A binder for this site on a DUF1788 domain-containing protein from Bacillota faces a chemically mixed surface. Aromatic rings, leucines and prolines lie among acidic and basic side chains, across helices, loops and a little strand. The problem is to cover the nonpolar parts without stripping water from polar groups that then find no partner.

Target sequence: MMSNIEERLDQMEMFIKKPSFRQTKGKANEVNYWVFDYAPEDELIVRNRISCLKKKNLKEMDGFELVVYDLYDLIIDHLQKKNFMEKCYAQEEKRGIKKLQDAIRHTLKITDKENLLVQYITEHTAENAVVFLIGVGKCFPLLQAPEVFNKILYNMPQTFASVPMVLFYPGTYTEQELIIFNEYPEDNYYRAFRLVR

The starting design, an 80-residue minibinder: MEELIDIVADDAVGFLKFWAKNVKLDTKKIKKEIKKILREEVKKRGKKRYEYLDLLTIIDKGDNYEKLIKIMIKYKIKKN

Modelled complex:
């Protein structure tokens, strides 16, 4: 008997394989950004399925390249390049976790157009790709995953509008929409939708 | 070293509590198990200056991450 999570993962696999999944929607409110939420207890099942999908992906046969970014690994790698680990040591007991989180957001330019995670993703993602963002649970002590995802979506170049991005989120995604700015003069809203109920 | 291990274990427990919002966790037992993992890994890896993120990555990678998830499941406080 297949568990609910396995059925949901099967549905996810069917959705990403459809050519329409990679098509530009063409409207200002349209995004190709998705969330696959799951109970934290299912973390290992989800990770195993994603690993299998990555290993089986053949872009010539599937029609797309599956690109998997572990957000935690990206964050850690970029912090190491900035020599941030040594700075953390110097400040460890005297700053607390909130100050560390703020320093990480600043170092990675999370809220800026020059967001370093966005730059990395745009530099390493093929034209005909499907992007999985994983490792979200591991980021929690360092950054809030919904905030990070929203800032990545907000700052992604329009040239990536047809590249679907799926956030694998351990928890319940109860928010119906992710509103990505428009300060003025017109409201433009971008939404991330649950990929599978 | 023990002080840093304690800090990292506290943060990891807070992390699990955030994920399992609707489930009560025996946080004292979970923290104890996490500290045990960190002590064993520090001992096995030899002498190196450890920073907060070094210790956090020890529990977030490979077999230790699987252990962390299993510890969370084991020490859920059941209703009733």

All structures and binding outcomes here are computed predictions, not measurements. Each step makes a substitution in the reference, meaning the best binder design so far.

## Step 1: A20N

A20 lies in the loop after the binder's helix 1. The starting design cannot be placed reliably on the target, so its contacts are unknown. It seems from the prediction that A20N is inconsequential for binding. The variant's placement is just as uncertain, and the starting design remains the reference.

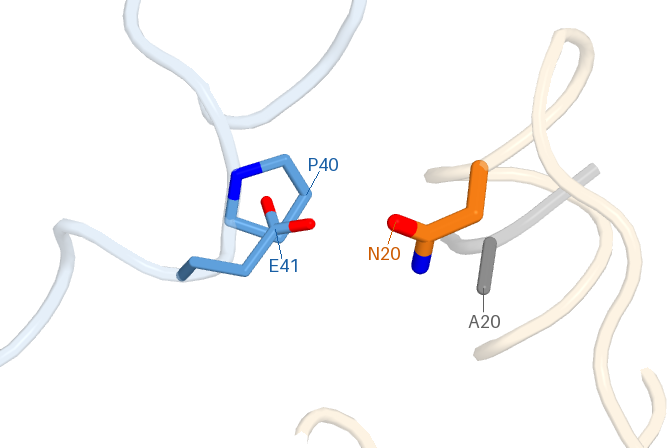
A20N near target P40 and E41, with the old side chain in gray, the new one in orange and target residues in blue. Only one of the repeated predictions is pictured each time, with dashes for its possible hydrogen bonds; only those that persist from model to model count as bonds in the text.

## Step 2: F15W

F15W enlarges an aromatic side chain in helix 1, again with no known partners. Following this substitution, the target is predicted to be bound about as well as by the reference. There is still no dependable complex to interpret, and F15 stays.

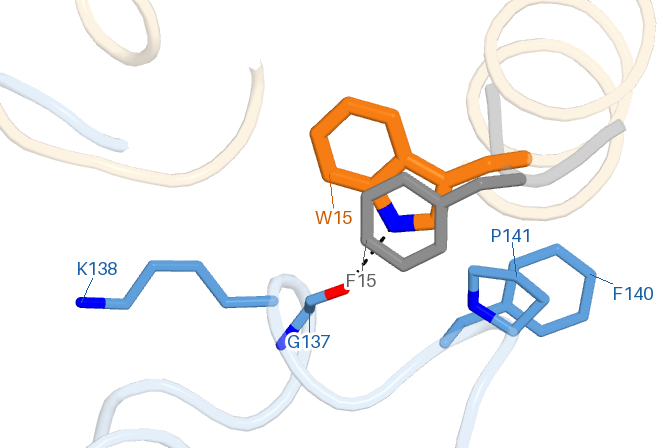
F15W with target G137, K138, F140 and P141.

## Step 3: D60K

D60K reverses a charge in helix 3, where the aspartate has no assignable contacts. This substitution is expected to raise affinity for the target greatly, and the variant becomes the reference.

The binder now takes a defined position. Its K60 lies against target Y72 and donates hydrogen bonds to the backbone of target K138 and F140, while its own backbone hydrogen-bonds to K138. Backbone carbonyls offer oxygen atoms that suit an ammonium group and repel a carboxylate, so lysine probably supplies both the reach and the chemistry to anchor the helix.

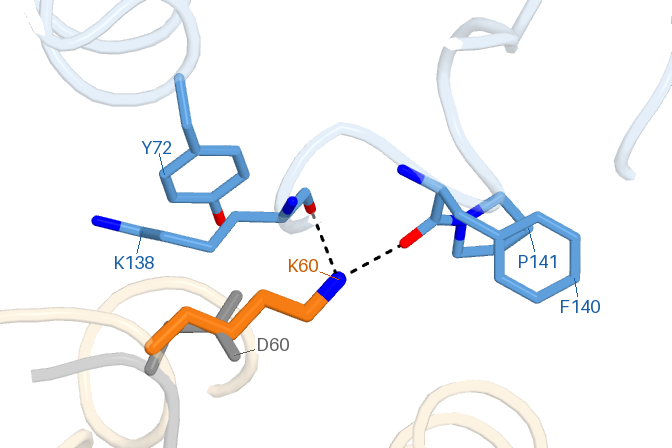
D60K with target Y72, K138, F140 and P141.

## Step 4: E66Y

E66, in the binder's helix 4, rests against target L44. According to the structural model, E66Y decreases binding to the target. The tyrosine also meets L44, and binder K61 gains contact with target Y72. These contacts do not explain the loss, and E66 is kept.

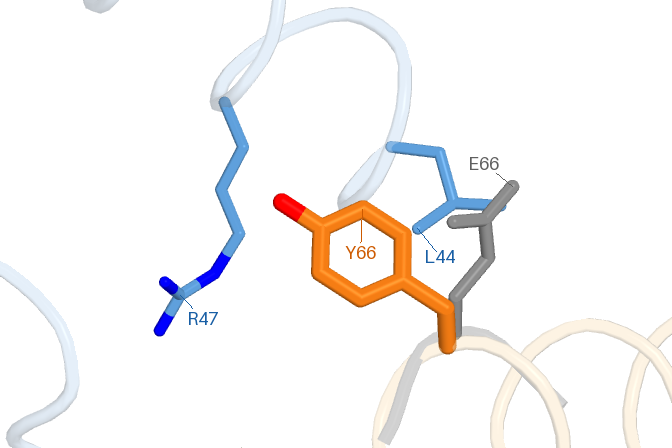
E66Y beside target L44 and R47.

## Step 5: Y50L

Y50 occupies a binder loop and makes no lasting contact with the target. Placed in the reference, Y50L seems to matter little to predicted binding. Leucine finds no partner either. Elsewhere, binder A20 and M72 meet target P40 and binder K76 meets target E41, while binder K61 loses its salt bridge to target D77. These shifts apparently amount to little, and Y50 stays.

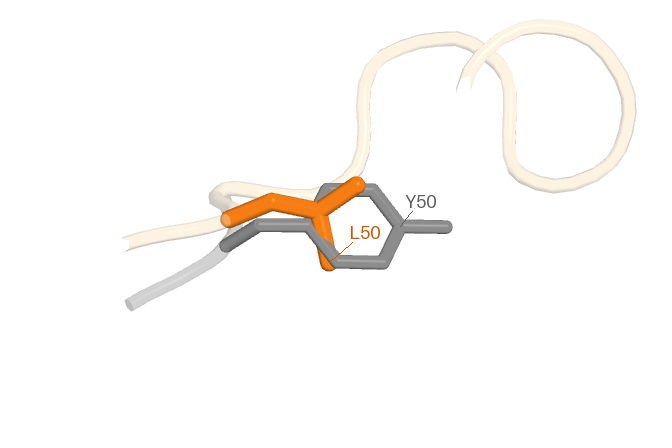
Y50L, with no target residue near enough to draw.

## Step 6: R49I

R49I removes a charge from the same loop, where the arginine only grazes target Y89. Following the substitution, the target is expected to be bound about as well as before. Isoleucine makes no persistent contact, which suggests that the brush with Y89 contributes little. The reference is unchanged.

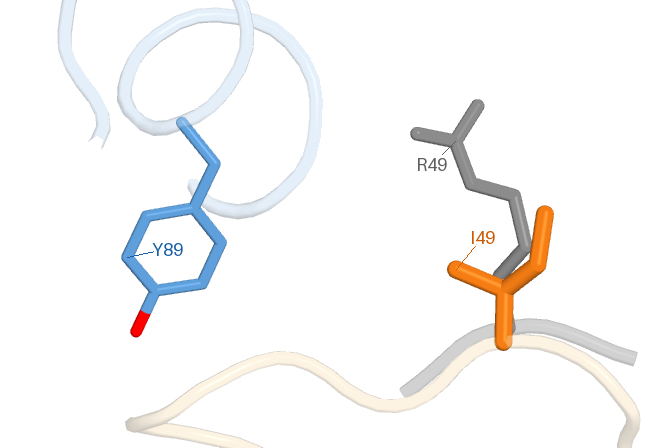
R49I near target Y89.

## Step 7: V13I

V13, in the binder's helix 1, has no regular partner on the target. V13I is expected to leave affinity intact. Isoleucine also stays out of the interface, although binder W19 trades contact with target E43 for target A145 and Y169. An extra carbon probably has little to act on here, and it is not carried forward.

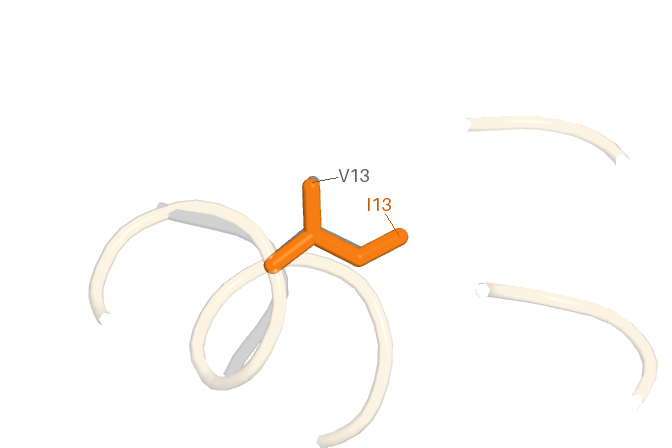
V13I, with no target residue within drawing range.

## Step 8: W19Y

W19, in the binder's helix 1, lies against target P40, E43, G137 and P170 and hydrogen-bonds to the G137 backbone. According to the structural model, W19Y leaves binding essentially unaffected. Tyrosine keeps the proline contacts and hydrogen-bonds to E43 instead of G137. Binder Y65 loses its own bond to E43, and binder M72 leaves target E41. The new bond may offset these losses, but W19 remains in the reference.

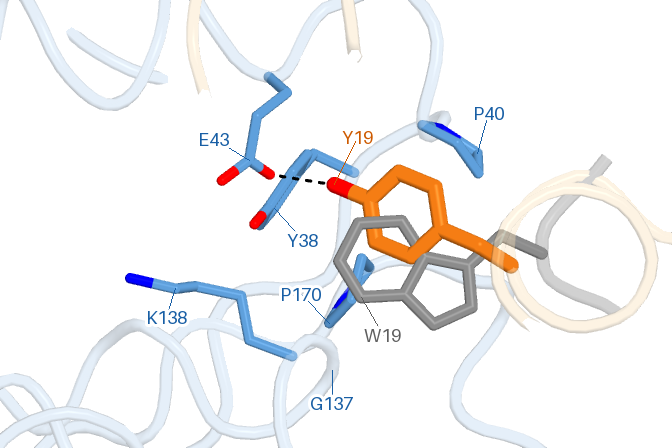
W19Y among target Y38, P40, E43, G137, K138 and P170.

## Step 9: A20N

A20N now enters a binder carrying K60, in which A20 lightly touches target P40. In this reference, the substitution seems favorable to predicted binding, and it is carried forward. Asparagine only skims target P40 and E41, while neighboring binder W19 shifts from target E43 to Y169. The benefit may be indirect, through the shape of the loop and the seating of the tryptophan. In step 1, there was perhaps no settled interface for it to adjust.

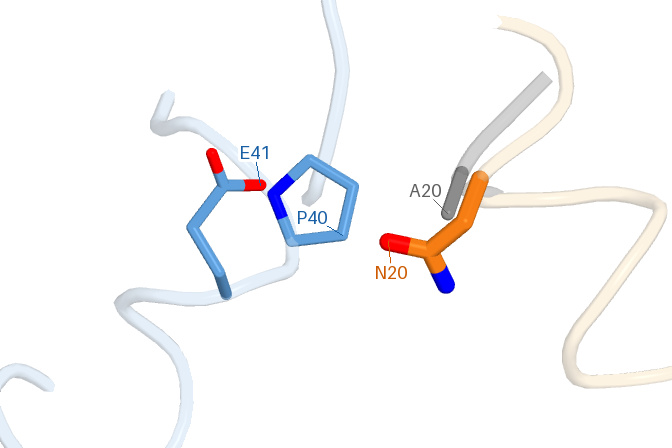
A20N beside target P40 and E41.

## Step 10: I69V

I69V trims a helix 4 side chain that sits against target E43 and L44. Following this substitution, the target is predicted to be bound less well than by the reference. Valine reaches the same residues, but binder L53 loses target F84. The smaller side chain probably fills the space less snugly, and I69 is retained.

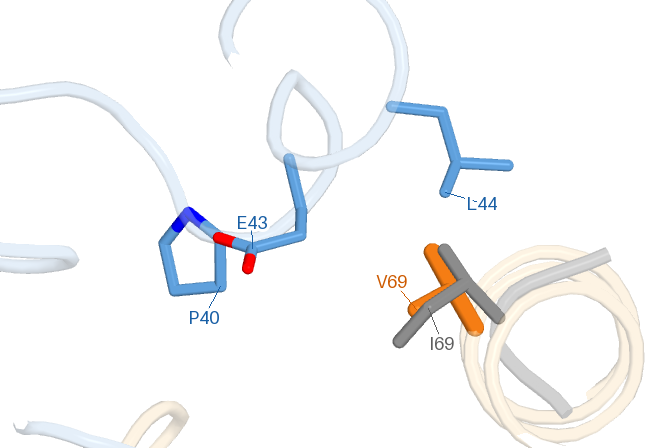
I69V with target P40, E43 and L44.

## Step 11: N20I

N20I puts a branched hydrocarbon in place of the loop asparagine that skims target P40 and E41. It is expected to lower affinity for the target. Isoleucine presses on E41, while binder W19 regains target E43 but loses target Y169 and G137, including the backbone hydrogen bond. This supports the idea that position 20 acts through its neighbor, with branching near the backbone perhaps straining the loop. N20 stays.

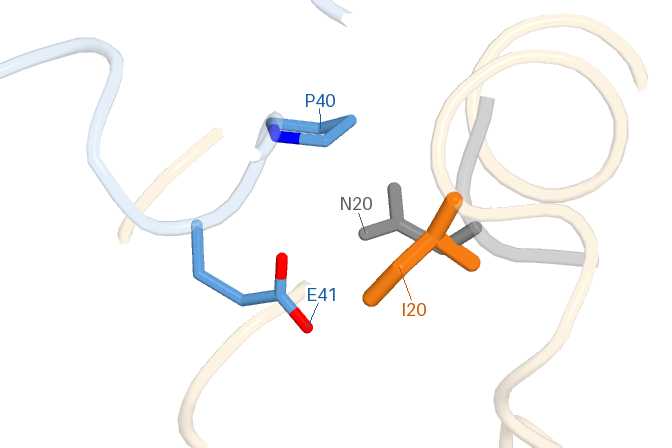
N20I beside target P40 and E41.

## Step 12: L56F

L56, in the binder's helix 3, contacts target L142. According to the structural model, L56F decreases binding. The ring settles on target P141 instead, and binder Y52 and L53 lose target L100 and F84, respectively. The added bulk likely disturbs the fit of this nonpolar stretch of helix, so L56 is kept.

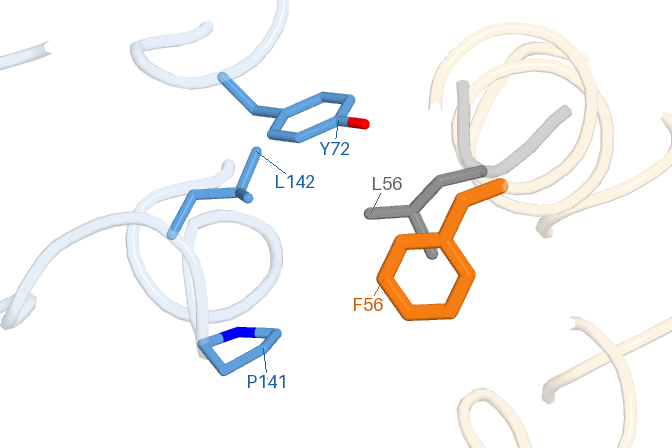
L56F with target Y72, P141 and L142.

## Step 13: F18A

F18A removes a helix 1 ring that rests on target F140. It seems to be of little consequence for modelled binding. Alanine still touches F140, binder W19 moves from target Y169 to E43, and binder M72 and I73 pick up target P40 and E41, respectively. The pairing of aromatic rings apparently adds little overall. The reference keeps F18.

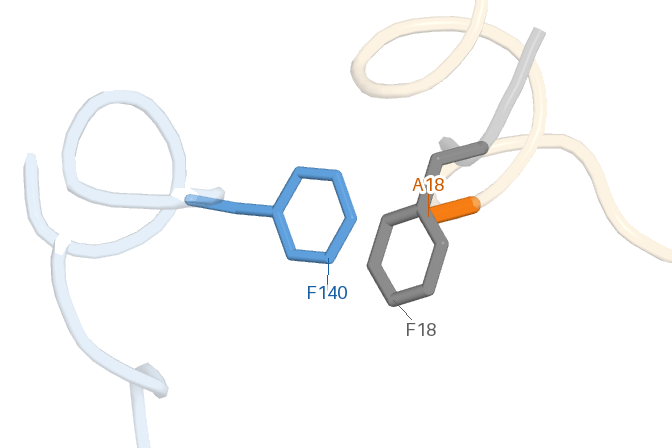
F18A next to target F140.

## Step 14: F15M

Binder F15, in helix 1, now lies against target G137, K138 and F140. Following F15M, the target is predicted to be bound better than by the reference, and the substitution is adopted. Methionine contacts K138 and F140, while binder T57 gains packing against target Y72 and binder K60 against target K138. A flexible chain may let helix 3 settle closer than a rigid ring does. F15W, tried before the binder had a defined position, cannot test this idea.

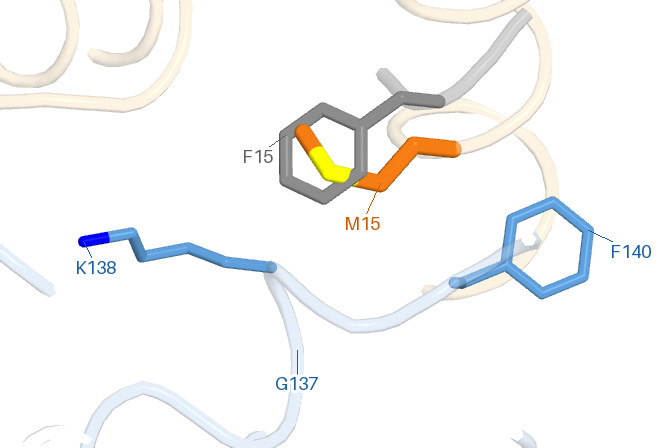
F15M with target G137, K138 and F140.

## Step 15: F18Q

F18Q replaces the binder ring on target F140 with a polar amide. It is expected to raise affinity for the target, and joins the reference. Glutamine still lies along F140 and adds a hydrogen bond to target Q144. Since alanine made little difference, the gain plausibly comes from this bond more than from removing the ring, though M15 was absent in that comparison.

Elsewhere, binder D11 meets target P141, binder Y65 hydrogen-bonds to target E43, and binder K61 moves its salt bridge from target D77 to D73. Binder W19 and L53 lose target Y169 and C88, respectively.

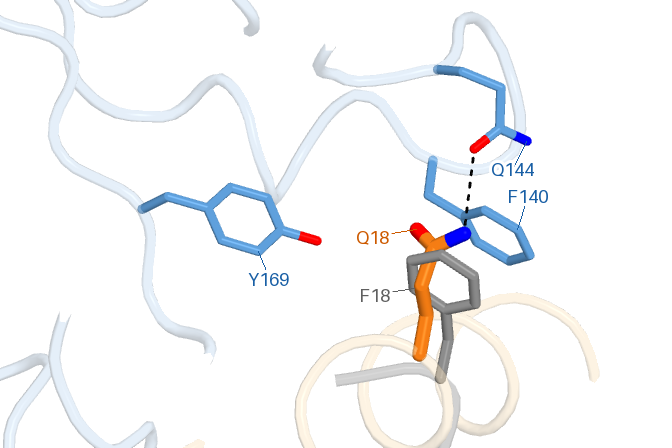
F18Q with target F140, Q144 and Y169.

## Step 16: K76R

K76, in the loop after the binder's helix 4, forms a salt bridge with target E41. According to the structural model, K76R leaves binding about the same. Arginine preserves the bridge and adds packing against E41, suggesting that either positive side chain serves. K76 stays.

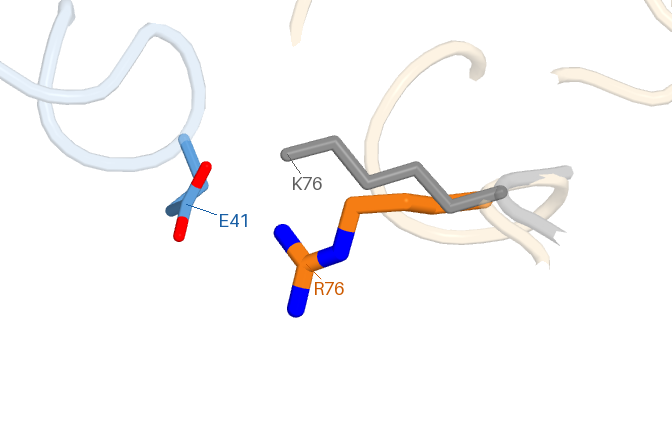
K76R beside target E41.

## Step 17: W19Y

W19Y is now made in a binder carrying M15, Q18 and N20. Here the tryptophan touches target P40, G137 and P170 and hydrogen-bonds to the G137 backbone. In this reference, the substitution seems unfavorable to predicted binding.

Tyrosine contacts target G137, Y169 and P170 but, unlike in step 8, makes no replacement hydrogen bond. Binder Q18 loses its bond to target Q144, binder T57 its backbone bond to target Y72, and binder E51 its contact with target E86. New packing of binder L53 on target C88 and binder M72 on target E41 apparently cannot compensate. W19 is retained.

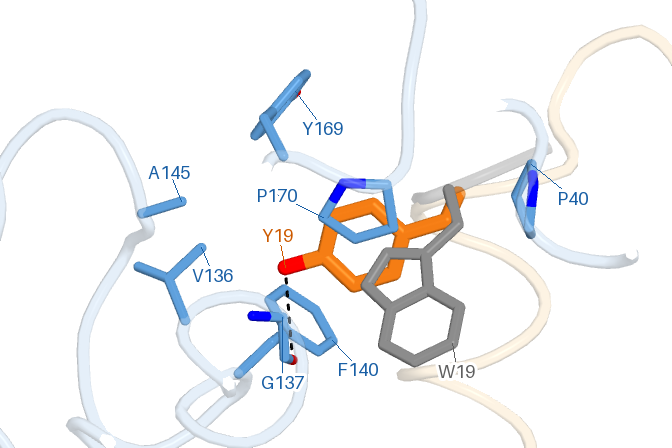
W19Y among target P40, V136, G137, F140, A145, Y169 and P170.

## Step 18: Y65Q

Y65, in the binder's helix 4, lies across target E43, R47 and K138 and hydrogen-bonds to E43. Following Y65Q, the target is expected to be bound more weakly than by the reference. Glutamine hydrogen-bonds to R47 and K138 but packs only against R47. Binder L53 gains target C88, yet the backbones of binder T57 and K60 lose their bonds to target Y72 and K138, and binder K61 loses packing on target D73. The broad ring probably braces this region in a way the amide cannot, and Y65 stays.

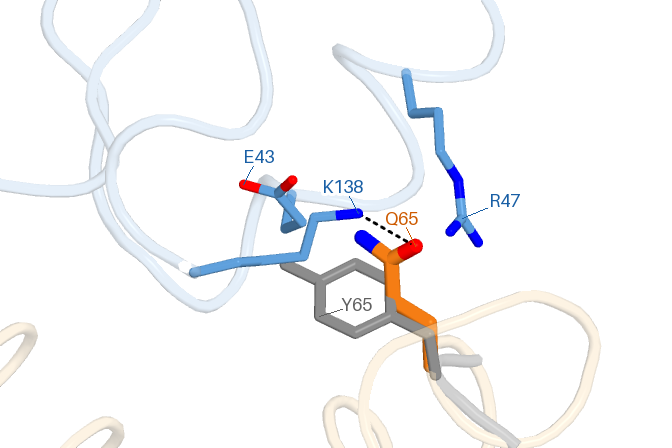
Y65Q with target E43, R47 and K138.

## What this target wants

The best design of the series carries F15M+F18Q+A20N+D60K. It is predicted to bind far better than the start, with a confidently modelled interface.

Final sequence: MEELIDIVADDAVGMLKQWNKNVKLDTKKIKKEIKKILREEVKKRGKKRYEYLDLLTIIKKGDNYEKLIKIMIKYKIKKN

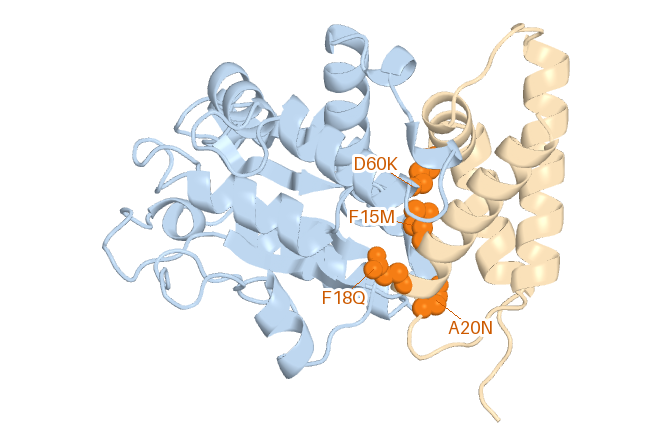
The final complex, with the target in pale blue, the binder in pale orange and side chains that differ from the start as orange spheres.

Above all, the predictions favor lysine over aspartate at binder position 60, lying against target Y72 and reaching the backbone of target K138 and F140. Nearby, binder T57 bonds to Y72 and binder K61 pairs with target D73. Binder Y52, L53 and L56 cover the nonpolar patch of target L100, M85 and L142, with leucine preferred to phenylalanine at 56.

Around helix 1, they favor flexible methionine at 15, a glutamine at 18 that can reach target Q144, and tryptophan at 19, between target P40 and P170 and bonded to the G137 backbone. Asparagine is preferred at 20, despite its modest contact. In helix 4, they favor tyrosine at 65 across the charged target side chains and the full bulk of isoleucine at 69 against target E43 and L44. Either lysine or arginine at 76 can pair with target E41.

The predictions argue against isoleucine at binder position 20, aromatic replacements at 56 and 66, and the smaller side chains tried at 65 and 69. Substitutions at 13, 49 and 50, which have little or no target contact, make little difference. Context also matters: A20N and W19Y each look neutral in one reference and shift predicted binding in another, so a neutral result deserves retesting once the interface has changed.